# A nanobody against an actinomycete DUF427 protein

The starting design is a 122-residue nanobody, and its target is a DUF427 domain-containing protein from Actinomycetes.

Target sequence: MDALRSHRHVRIELDDVLLAETECPVLLFETGLPTRYYIDRTDIDFSHLKPSPTQTICPYKGITSGYWSVEIGERLHPDLAWTYRHPTISVVEIAGMVAFYNEKLDIYVDQALLSRPSTHFG

Starting nanobody: QVQLQESGGGSVQPGGSLTLSCAASGYTFSDYNDGWFRQAPGKENEGVAAISSDGSSMTYADSVKGRFTISRDNAKDTVYLRMNSLKPEDTAIYYCASQKGGGTFEPGKLYWGQGTQVTVSS

Structure prediction before any mutation:
């Protein structure tokens, strides 16, 4: 599991609505998972994000300190984003940043739309 | 069917020790990450500890670090939580949870046990 600070341009959309856009993501590479793009909160449009009480434990990253659902119009997409305020020391780079669920939304890296990964999450 | 059963709860004085067990059946336990959660009266569910499917990585809540140890025995399909130096604030119902993953814990469905009561009082 490796975290990399990057200067790639990352833009995240759902239903053609911009959720986040950054030029300084942290890329998290995890065995058996798609690359997760962690984005500074200042680069996120929280107007579409609704807090969720969901909590999970990761044996490698720690305990999530927040989840968000995405609301667009009258549609609610549950639990699509998360954060670790106090991640494990091995991934301290992601502390307080927000990641989005690659499997269920559109991620553009350097203007190229990524293929949505196939995982047991969606 | 998928079943998780906790045992080992009980009453103990402050400073005492207990070991919880969670026996799994109805699925391939060695493919799953496991964790312990707890809920005290009037409080939200709190993640306590997690362990990877092969037992090589562990995460703990700050409130239990240095006092609690999570472990697993994949030959017995069992996960353990050894609790030392117990405090009154550790009083809660403790739940075992299991989630299939590729080495990380992601948003999704958890299999839950029934819970076992731990009471720490003088």
């Amino acid at each position: 599991m490796d975290a990399l600070r990057s200067h790639r341009h990352v833009r995240i959309e759902l239903d053609d609505v911009l959720l986040a856009e950054t030029e300084c993501p942290v890329l998290l590479f995890e065995t058996g998972l798609p690359t997760r793009y962690y984005i500074d909160r200042t680069d996120i449009d929280f107007s579409h994000l609704k807090p969720s009480p969901t909590q999970t434990i990761c044996p490698y990253k720690g305990i999530t300190s927040g989840y968000w659902s995405v609301e667009i119009g009258e549609r609610l997409h549950p639990d699509l984003a998360w954060t670790y305020r106090h991640p494990t020391i091995s991934v301290v780079e992601i502390a307080g940043m927000v990641a989005f669920y690659n499997e269920k939304l559109d991620i553009y890296v350097d203007q190229a739309l990524l293929s949505r990964p196939s995982t047991h999450f969606g | 069917q998928v079943q998780l059963q906790e045992s080992g709860g009980g009453s103990v004085q402050p400073g005492g020790s207990l070991t919880l067990s969670c026996a799994a059946s109805g699925y391939t336990f060695s493919d799953y990450n496991d964790g312990w959660f707890r809920q005290a009266p009037g409080k939200e569910n709190e993640g306590v500890a997690a362990i990877s499917s092969d037992g090589s990585s562990m995460t703990y809540a700050d409130s239990v670090k240095g006092r609690f140890t999570i472990s697993r025995d994949n030959a017995k399909d069992t996960v353990y939580l050894r609790m030392n130096s117990l405090k009154p604030e550790d009083t809660a119902i403790y739940y075992c949870a299991s989630q299939k993953g590729g080495g990380t814990f992601e948003p999704g469905k958890l299999y839950w046990g029934q819970g076992t009561q731990v009471t720490v009082s003088s």

The nanobody sits mainly on the target loop running from Gln55 to Ile63. In CDR2, Ser57 and Thr59 hydrogen-bond to that loop's backbone, while Ala50 and Ser52 rest against target Pro59. Framework Phe37 and CDR3 Phe105 meet target Ile57, the Gly47 backbone bonds to target Gln55, and Glu106 reaches target Phe121.

Structures and binding changes alike are computed, not measured. Numbering is sequential along each chain and follows no antibody scheme. Every swap is made in the best nanobody so far, called the working design.

## CDR2 and its neighbours on the target loop

Design 1 combines p.Asp54Ser and p.Thr59Lys. Asp54 has no lasting contact, while Thr59 bonds to the backbone of target Cys58 and Pro59. The predicted change in binding is a decrease, and the starting design stays. The variant cannot be placed with confidence, so there are no new contacts to explain the loss.

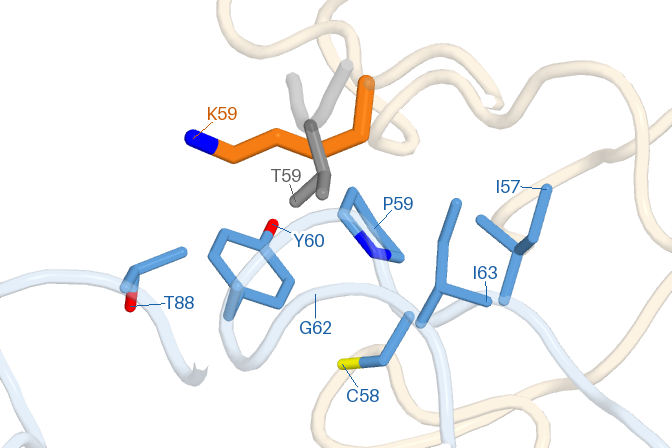
The p.Thr59Lys swap beside target Cys58, Pro59 and Gly62, with the old side chain gray, the new one orange and target residues blue. In every panel, a dashed line is a polar contact in that particular model; the text goes by what most predictions agree on, which may be fewer bonds.

Design 2 pairs p.Asn33Glu in CDR1 with p.Gln99Leu in CDR3. Asn33 grazes target Pro59, and Gln99 grazes target Phe121. The variant is predicted to keep about the same affinity and is not carried forward. Glu33 settles against target Pro59 and binder Thr59 picks up target Ile57, but Leu99 finds no steady partner.

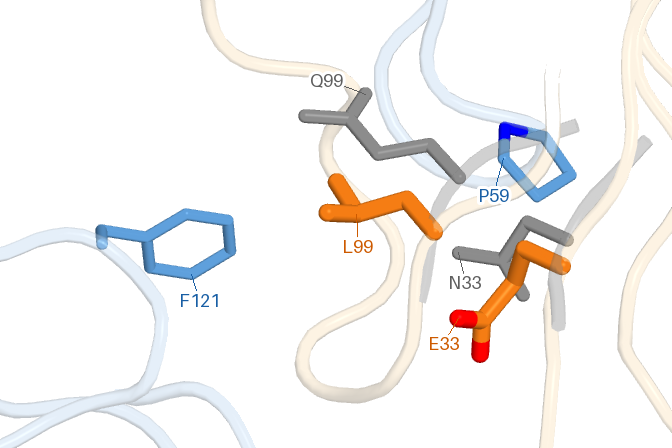
The p.Gln99Leu and p.Asn33Glu swaps with target Pro59 and Phe121.

Design 3 makes p.Ser57Ala and p.Thr59Tyr. Both old residues hydrogen-bond to the target loop's backbone, and Ser57 also touches target Tyr60. Predicted binding improves greatly, and this becomes the working design. The old bonds disappear, but Ala57 still touches target Tyr60, and Tyr59 spreads across target Pro59, Gly62, Ile63 and Thr88 while bonding to the His86 backbone. A ring that bridges two target loops is a plausible source of the gain, though this design cannot separate the swaps.

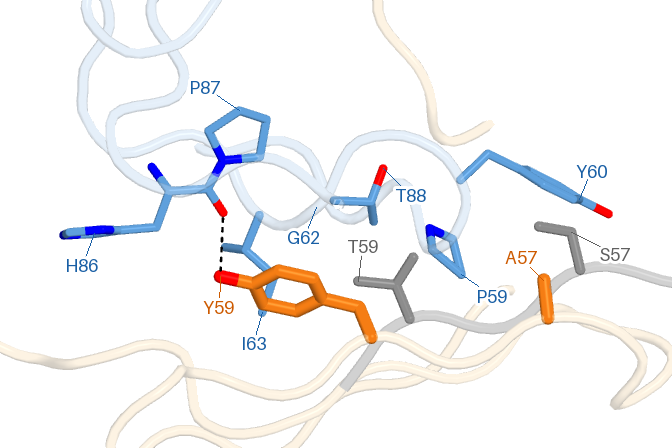
The p.Thr59Tyr and p.Ser57Ala swaps with target Pro59, Tyr60, Ile63, His86 and Thr88.

## CDR1, CDR3 and the target's aromatic patch

Design 4 brings p.Gln99Tyr and p.Glu106Phe. In the working design, Gln99 now bonds to the backbone of target Gln55 and Ile57, and Glu106 lies against target Phe121. The bottom line is that predicted binding is essentially unaffected, so neither swap is kept. Tyr99 retains the bond to target Ile57, and Phe106 meets target Tyr101. The pose shifts and binder Tyr59 loses its bond to target His86, so gains and losses may cancel.

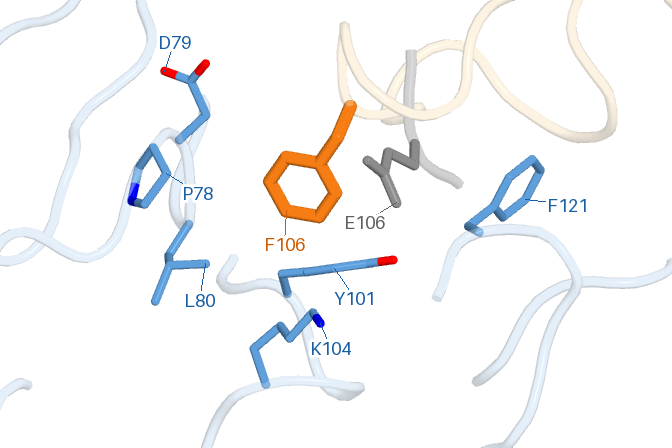
The p.Glu106Phe swap with target Asp79, Tyr101 and Phe121.

Design 5 combines p.Asn33Tyr and p.Thr104Asp. Asn33 bonds to the backbone of target Ile57 and touches Pro59, while Thr104 only skims residues that include target Lys61 and Tyr84. The computed change in binding is an increase, and both swaps are kept. Tyr33 lies along target Ile57, Cys58 and Pro59. Asp104 forms a salt bridge with target Lys61, touches Trp82 and bonds to Tyr84 and Tyr101, although it also approaches the like charge of target Glu30. Broader packing, the new polar network or both could be responsible.

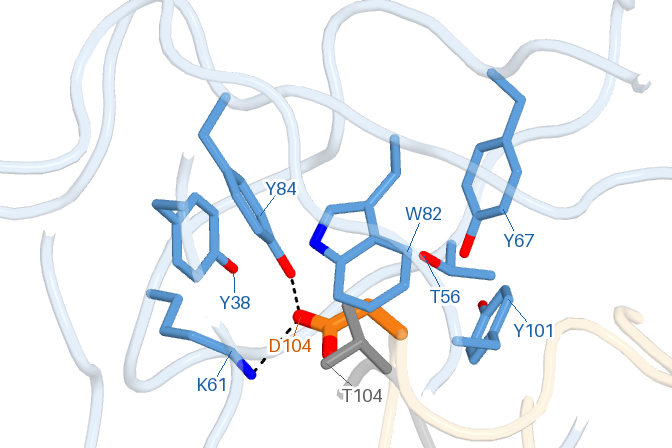
The p.Thr104Asp swap with target Lys61, Trp82, Tyr84 and Tyr101.

Design 6 makes p.Pro107His alone. Pro107 rests against target Tyr67, Asp79 and Tyr101. The variant gains predicted affinity and becomes the working design. His107 sits against target Trp82 and Tyr101, and binder Glu106 takes over from Asp104 as the partner of target Lys61 and the neighbour of target Glu30. The flat imidazole may suit the aromatic patch, and removing proline may let CDR3 rearrange.

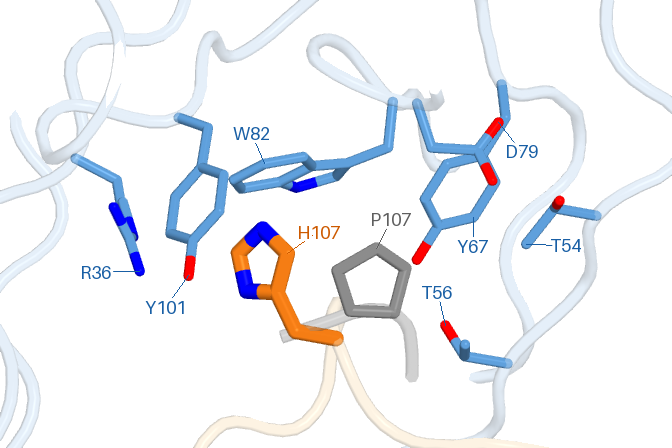
The p.Pro107His swap with target Tyr67, Asp79, Trp82 and Tyr101.

## Around target Cys58 and Pro59

Design 7 pairs p.Tyr33Ser with p.Ser52Phe. Tyr33 covers target Ile57 and Pro59, and Ser52 touches the same proline. Modelled binding deteriorates sharply, and both swaps are dropped. Ser33 hardly reaches the target, while Phe52 contacts target Pro59 and Tyr60. The new ring may fail to make up for the lost one, or may itself fit poorly.

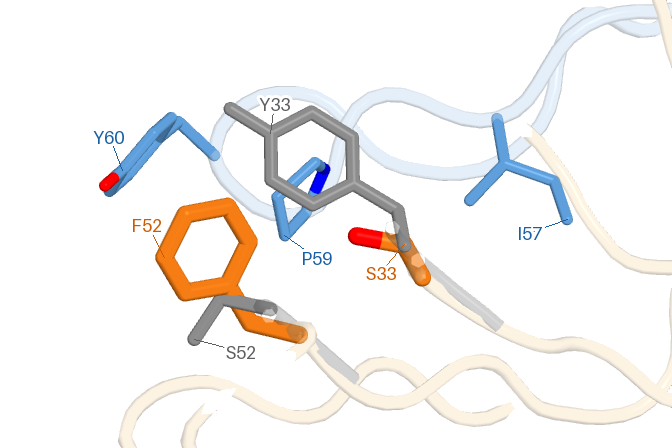
The p.Ser52Phe and p.Tyr33Ser swaps with target Ile57, Pro59 and Tyr60.

Design 8 makes p.Tyr59Leu alone. Tyr59 touches target Gly62, Ile63 and Thr88 and bonds to the His86 backbone. The upshot is much poorer predicted binding, so tyrosine stays. Leu59 contacts target Pro59, Gly62 and Ile63 but loses His86 and Thr88. This suggests that a hydrophobic side chain is not enough here, and that tyrosine's reach and hydroxyl matter.

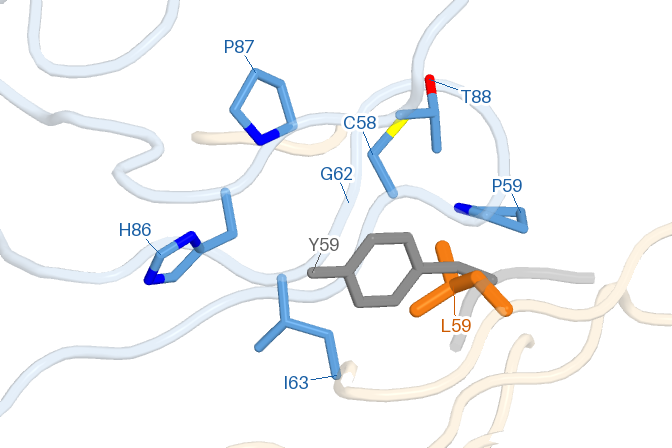
The p.Tyr59Leu swap with target Gly62, Ile63, His86 and Thr88.

Design 9 combines p.Asp34Met and p.Phe105Ser. Asp34 brushes target Ile57, while Phe105 lies against target Leu33, Cys58 and Tyr60. The predicted effect on binding is an increase, and both swaps enter the working design. Met34 remains at the margin, and Ser105 keeps only target Cys58. The contacts do not explain the gain.

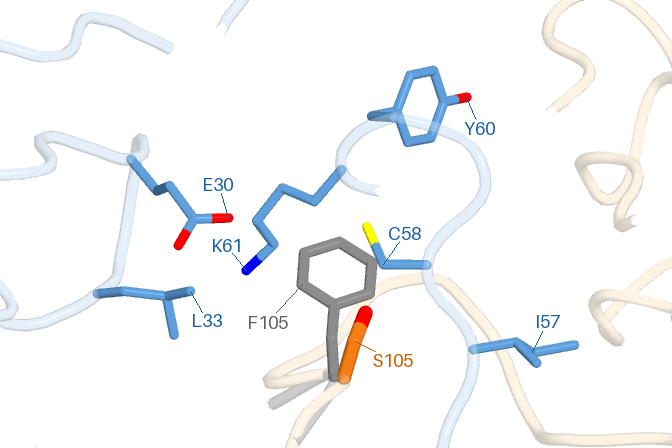
The p.Phe105Ser swap with target Leu33, Cys58 and Tyr60.

Design 10 makes p.Ser105Phe, replacing the serine that touches target Cys58 and leaving binder Met34 in place. The variant loses predicted affinity, so serine stays. The restored ring only skims target Thr56, Ile57 and Lys61, and binder Tyr33 loses target Cys58. This isolates a preference for serine over phenylalanine, perhaps because the smaller residue lets neighbouring loops settle. The contribution of Met34 remains unknown.

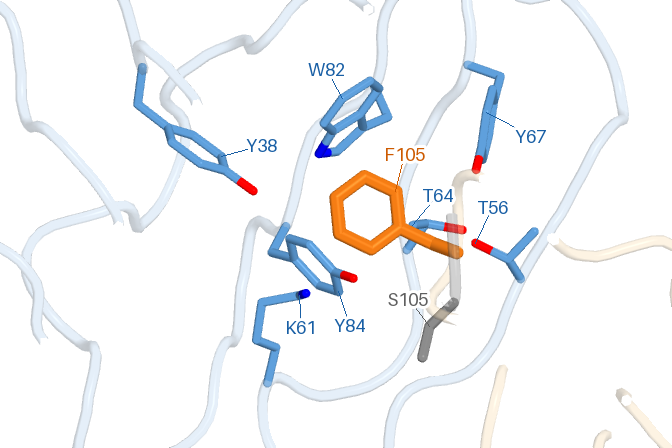
The p.Ser105Phe swap with target Thr56, Lys61 and Tyr67.

## Along CDR3

Design 11 brings p.Gly102Arg and p.His107Arg. Gly102 has no stable partner, and His107 rests on target Trp82 and Tyr101. Computed binding remains comparable, and the working design is unchanged. Arg102 just reaches target Gly122, while Arg107 keeps target Tyr101 but loses Trp82. Histidine therefore seems not to be the only acceptable residue at 107.

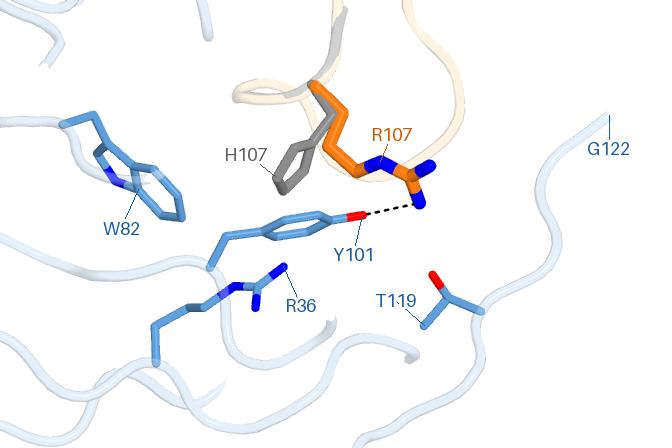
The p.His107Arg swap with target Trp82, Tyr101 and Gly122.

Design 12 pairs p.Ser105Glu with p.Leu110Ile. Ser105 touches target Cys58, and Leu110 spans target Gln55, Thr56 and Ile57. The bottom line is far poorer predicted binding, and neither swap is kept. In a shifted pose, Glu105 meets target Leu33 and Ile110 holds only target Thr56. Binder Asp104 trades its salt bridge with target Arg36 for one with Lys61, close to Glu30. Another acid between binder Asp104 and Glu106 may be unfavourable, as may isoleucine's branching near the backbone.

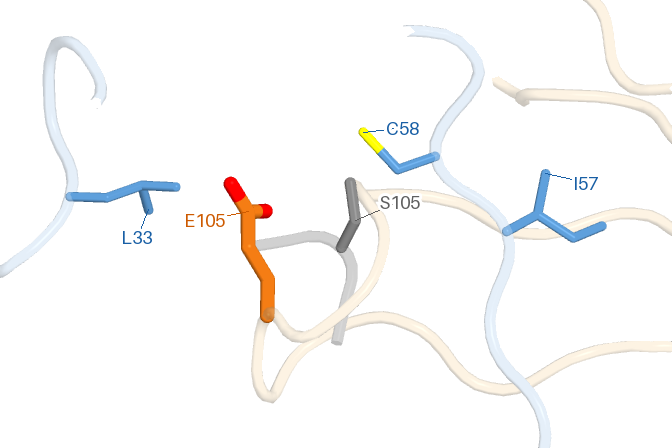
The p.Ser105Glu swap with target Leu33, Ile57 and Cys58.

Design 13 combines p.Met58Phe in CDR2 with p.Gly108Pro. Met58 grazes target Pro59, and Gly108 grazes target Thr56. The expected change in binding is a large decrease, so both are discarded. Phe58 stays peripheral and Pro108 presses on target Thr56, but binder Ala50, Asp104 and Ser105 lose target Ile57, Phe121 and Cys58, respectively. Proline may forbid a loop shape that glycine allows, although an effect of Phe58 cannot be excluded.

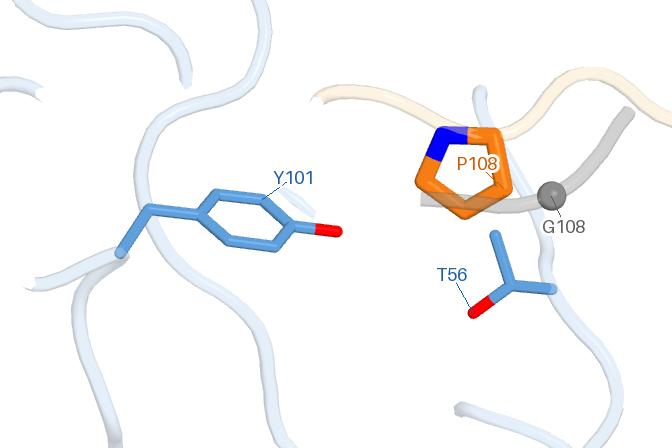
The p.Gly108Pro swap with target Thr56 and Tyr101.

Design 14 makes p.Ser56Pro in CDR2 and p.Glu106Gln. Ser56 brushes target Tyr60, while Glu106 pairs with target Lys61 near Glu30 and contacts Tyr67, Trp82 and Tyr84. The variant is modelled to lose affinity and is set aside. Gln106 keeps most of these partners, but its link to target Lys61 becomes a neutral hydrogen bond, and Pro56 makes no lasting contact. The salt bridge may be worth more than the nearby repulsion costs, or proline may strain CDR2.

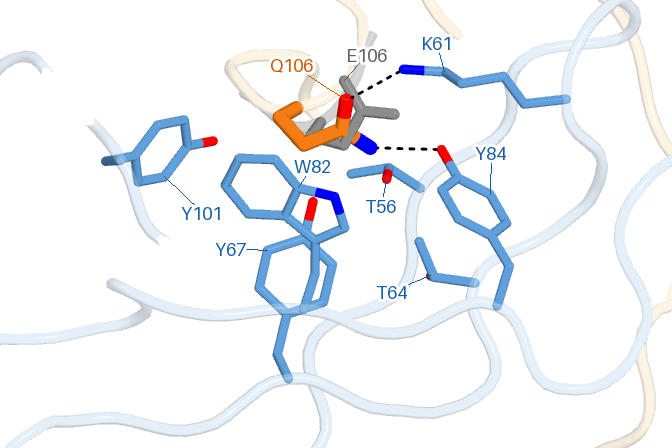
The p.Glu106Gln swap with target Lys61, Tyr67, Trp82, Tyr84 and Tyr101.

## CDR1 and CDR2 beside target Ile57 and Tyr60

Design 15 pairs p.Tyr33Met with p.Ala57Tyr. Tyr33 now covers target Ile57 through Tyr60, and Ala57 touches target Tyr60. Predicted binding deteriorates greatly, and the working design stands. Met33 keeps only target Ile57 and Pro59, and Tyr57 finds no additional partner. Binder Asn45, Ser52 and Asp104 also lose contacts. As in design 7, removing the ring at 33 is a likely cause, but again it is not isolated.

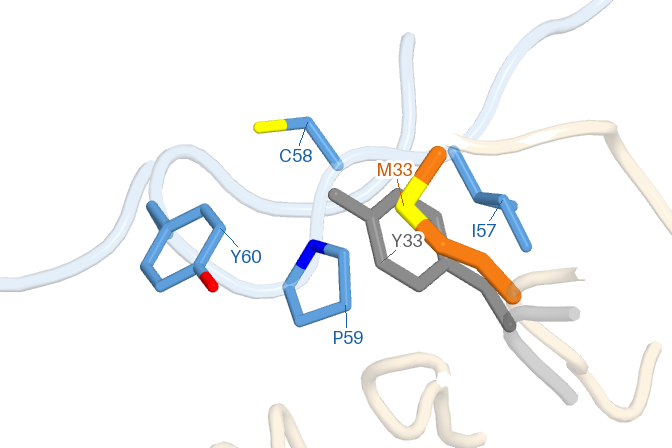
The p.Tyr33Met swap with target Ile57, Cys58, Pro59 and Tyr60.

Design 16 combines p.Gly35Arg and p.Ser56Asn. Gly35 lightly touches target Ile57, as Ser56 does target Tyr60. The net result is poorer predicted binding, and neither swap is kept. Arg35 presses on target Ile57 and bonds to its backbone, while Asn56 has no steady partner. The pose shifts and binder Tyr33 loses target Ile57 and Cys58, which suggests that arginine's bulk displaces existing packing.

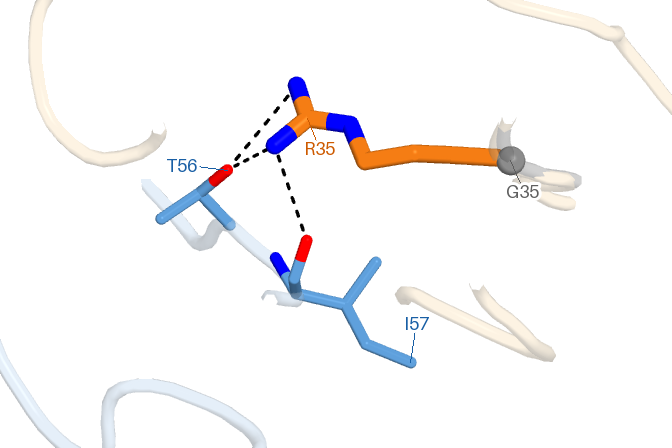
The p.Gly35Arg swap with target Thr56 and Ile57, with the old binder laid onto the new pose.

## The whole interface

The best overall is design 9, which carries p.Asn33Tyr, p.Asp34Met, p.Ser57Ala, p.Thr59Tyr, p.Thr104Asp, p.Phe105Ser and p.Pro107His. It is predicted to bind far better than the start, and its interface is modelled with confidence.

Final nanobody: QVQLQESGGGSVQPGGSLTLSCAASGYTFSDYYMGWFRQAPGKENEGVAAISSDGSAMYYADSVKGRFTISRDNAKDTVYLRMNSLKPEDTAIYYCASQKGGGDSEHGKLYWGQGTQVTVSS

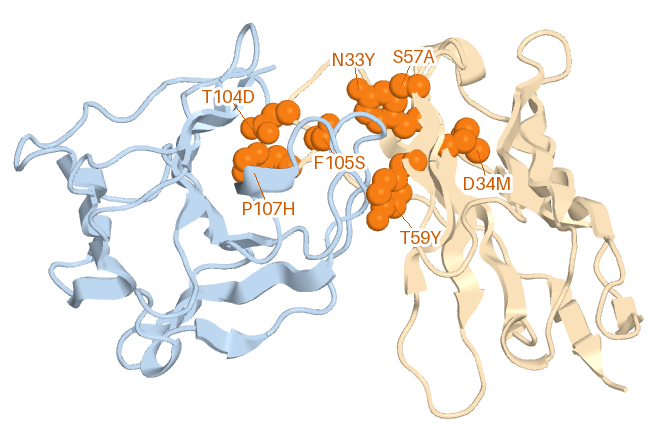
The final complex, with the target pale blue, the binder pale orange and side chains that differ from the start as orange spheres.

## What this target wants from a binder

The predictions favor broad coverage of the target loop from Gln55 to Ile63. The clearest preference is for tyrosine at binder position 59, where it also reaches target His86 and Thr88. Tyrosine at 33 appears to suit the stretch around target Pro59, though that evidence comes from paired swaps. Small binder residues at 50, 52 and 57 complete the surface, together with Phe37, Gln99 and Leu110.

In CDR3, the favored design places acids at 104 and 106, opposite target Arg36 and Lys61, with a small serine between them. At binder position 107, beside target Trp82 and Tyr101, histidine is preferred to proline, and arginine seems tolerated.

The predictions disfavor leucine at binder position 59 and phenylalanine at 105. With less certainty, since the swaps come in pairs, they also argue against losing the ring at 33 or the charge at 106, adding bulk at 35, 52 or 57, and placing glutamate at 105, isoleucine at 110 or proline at 56 or 108.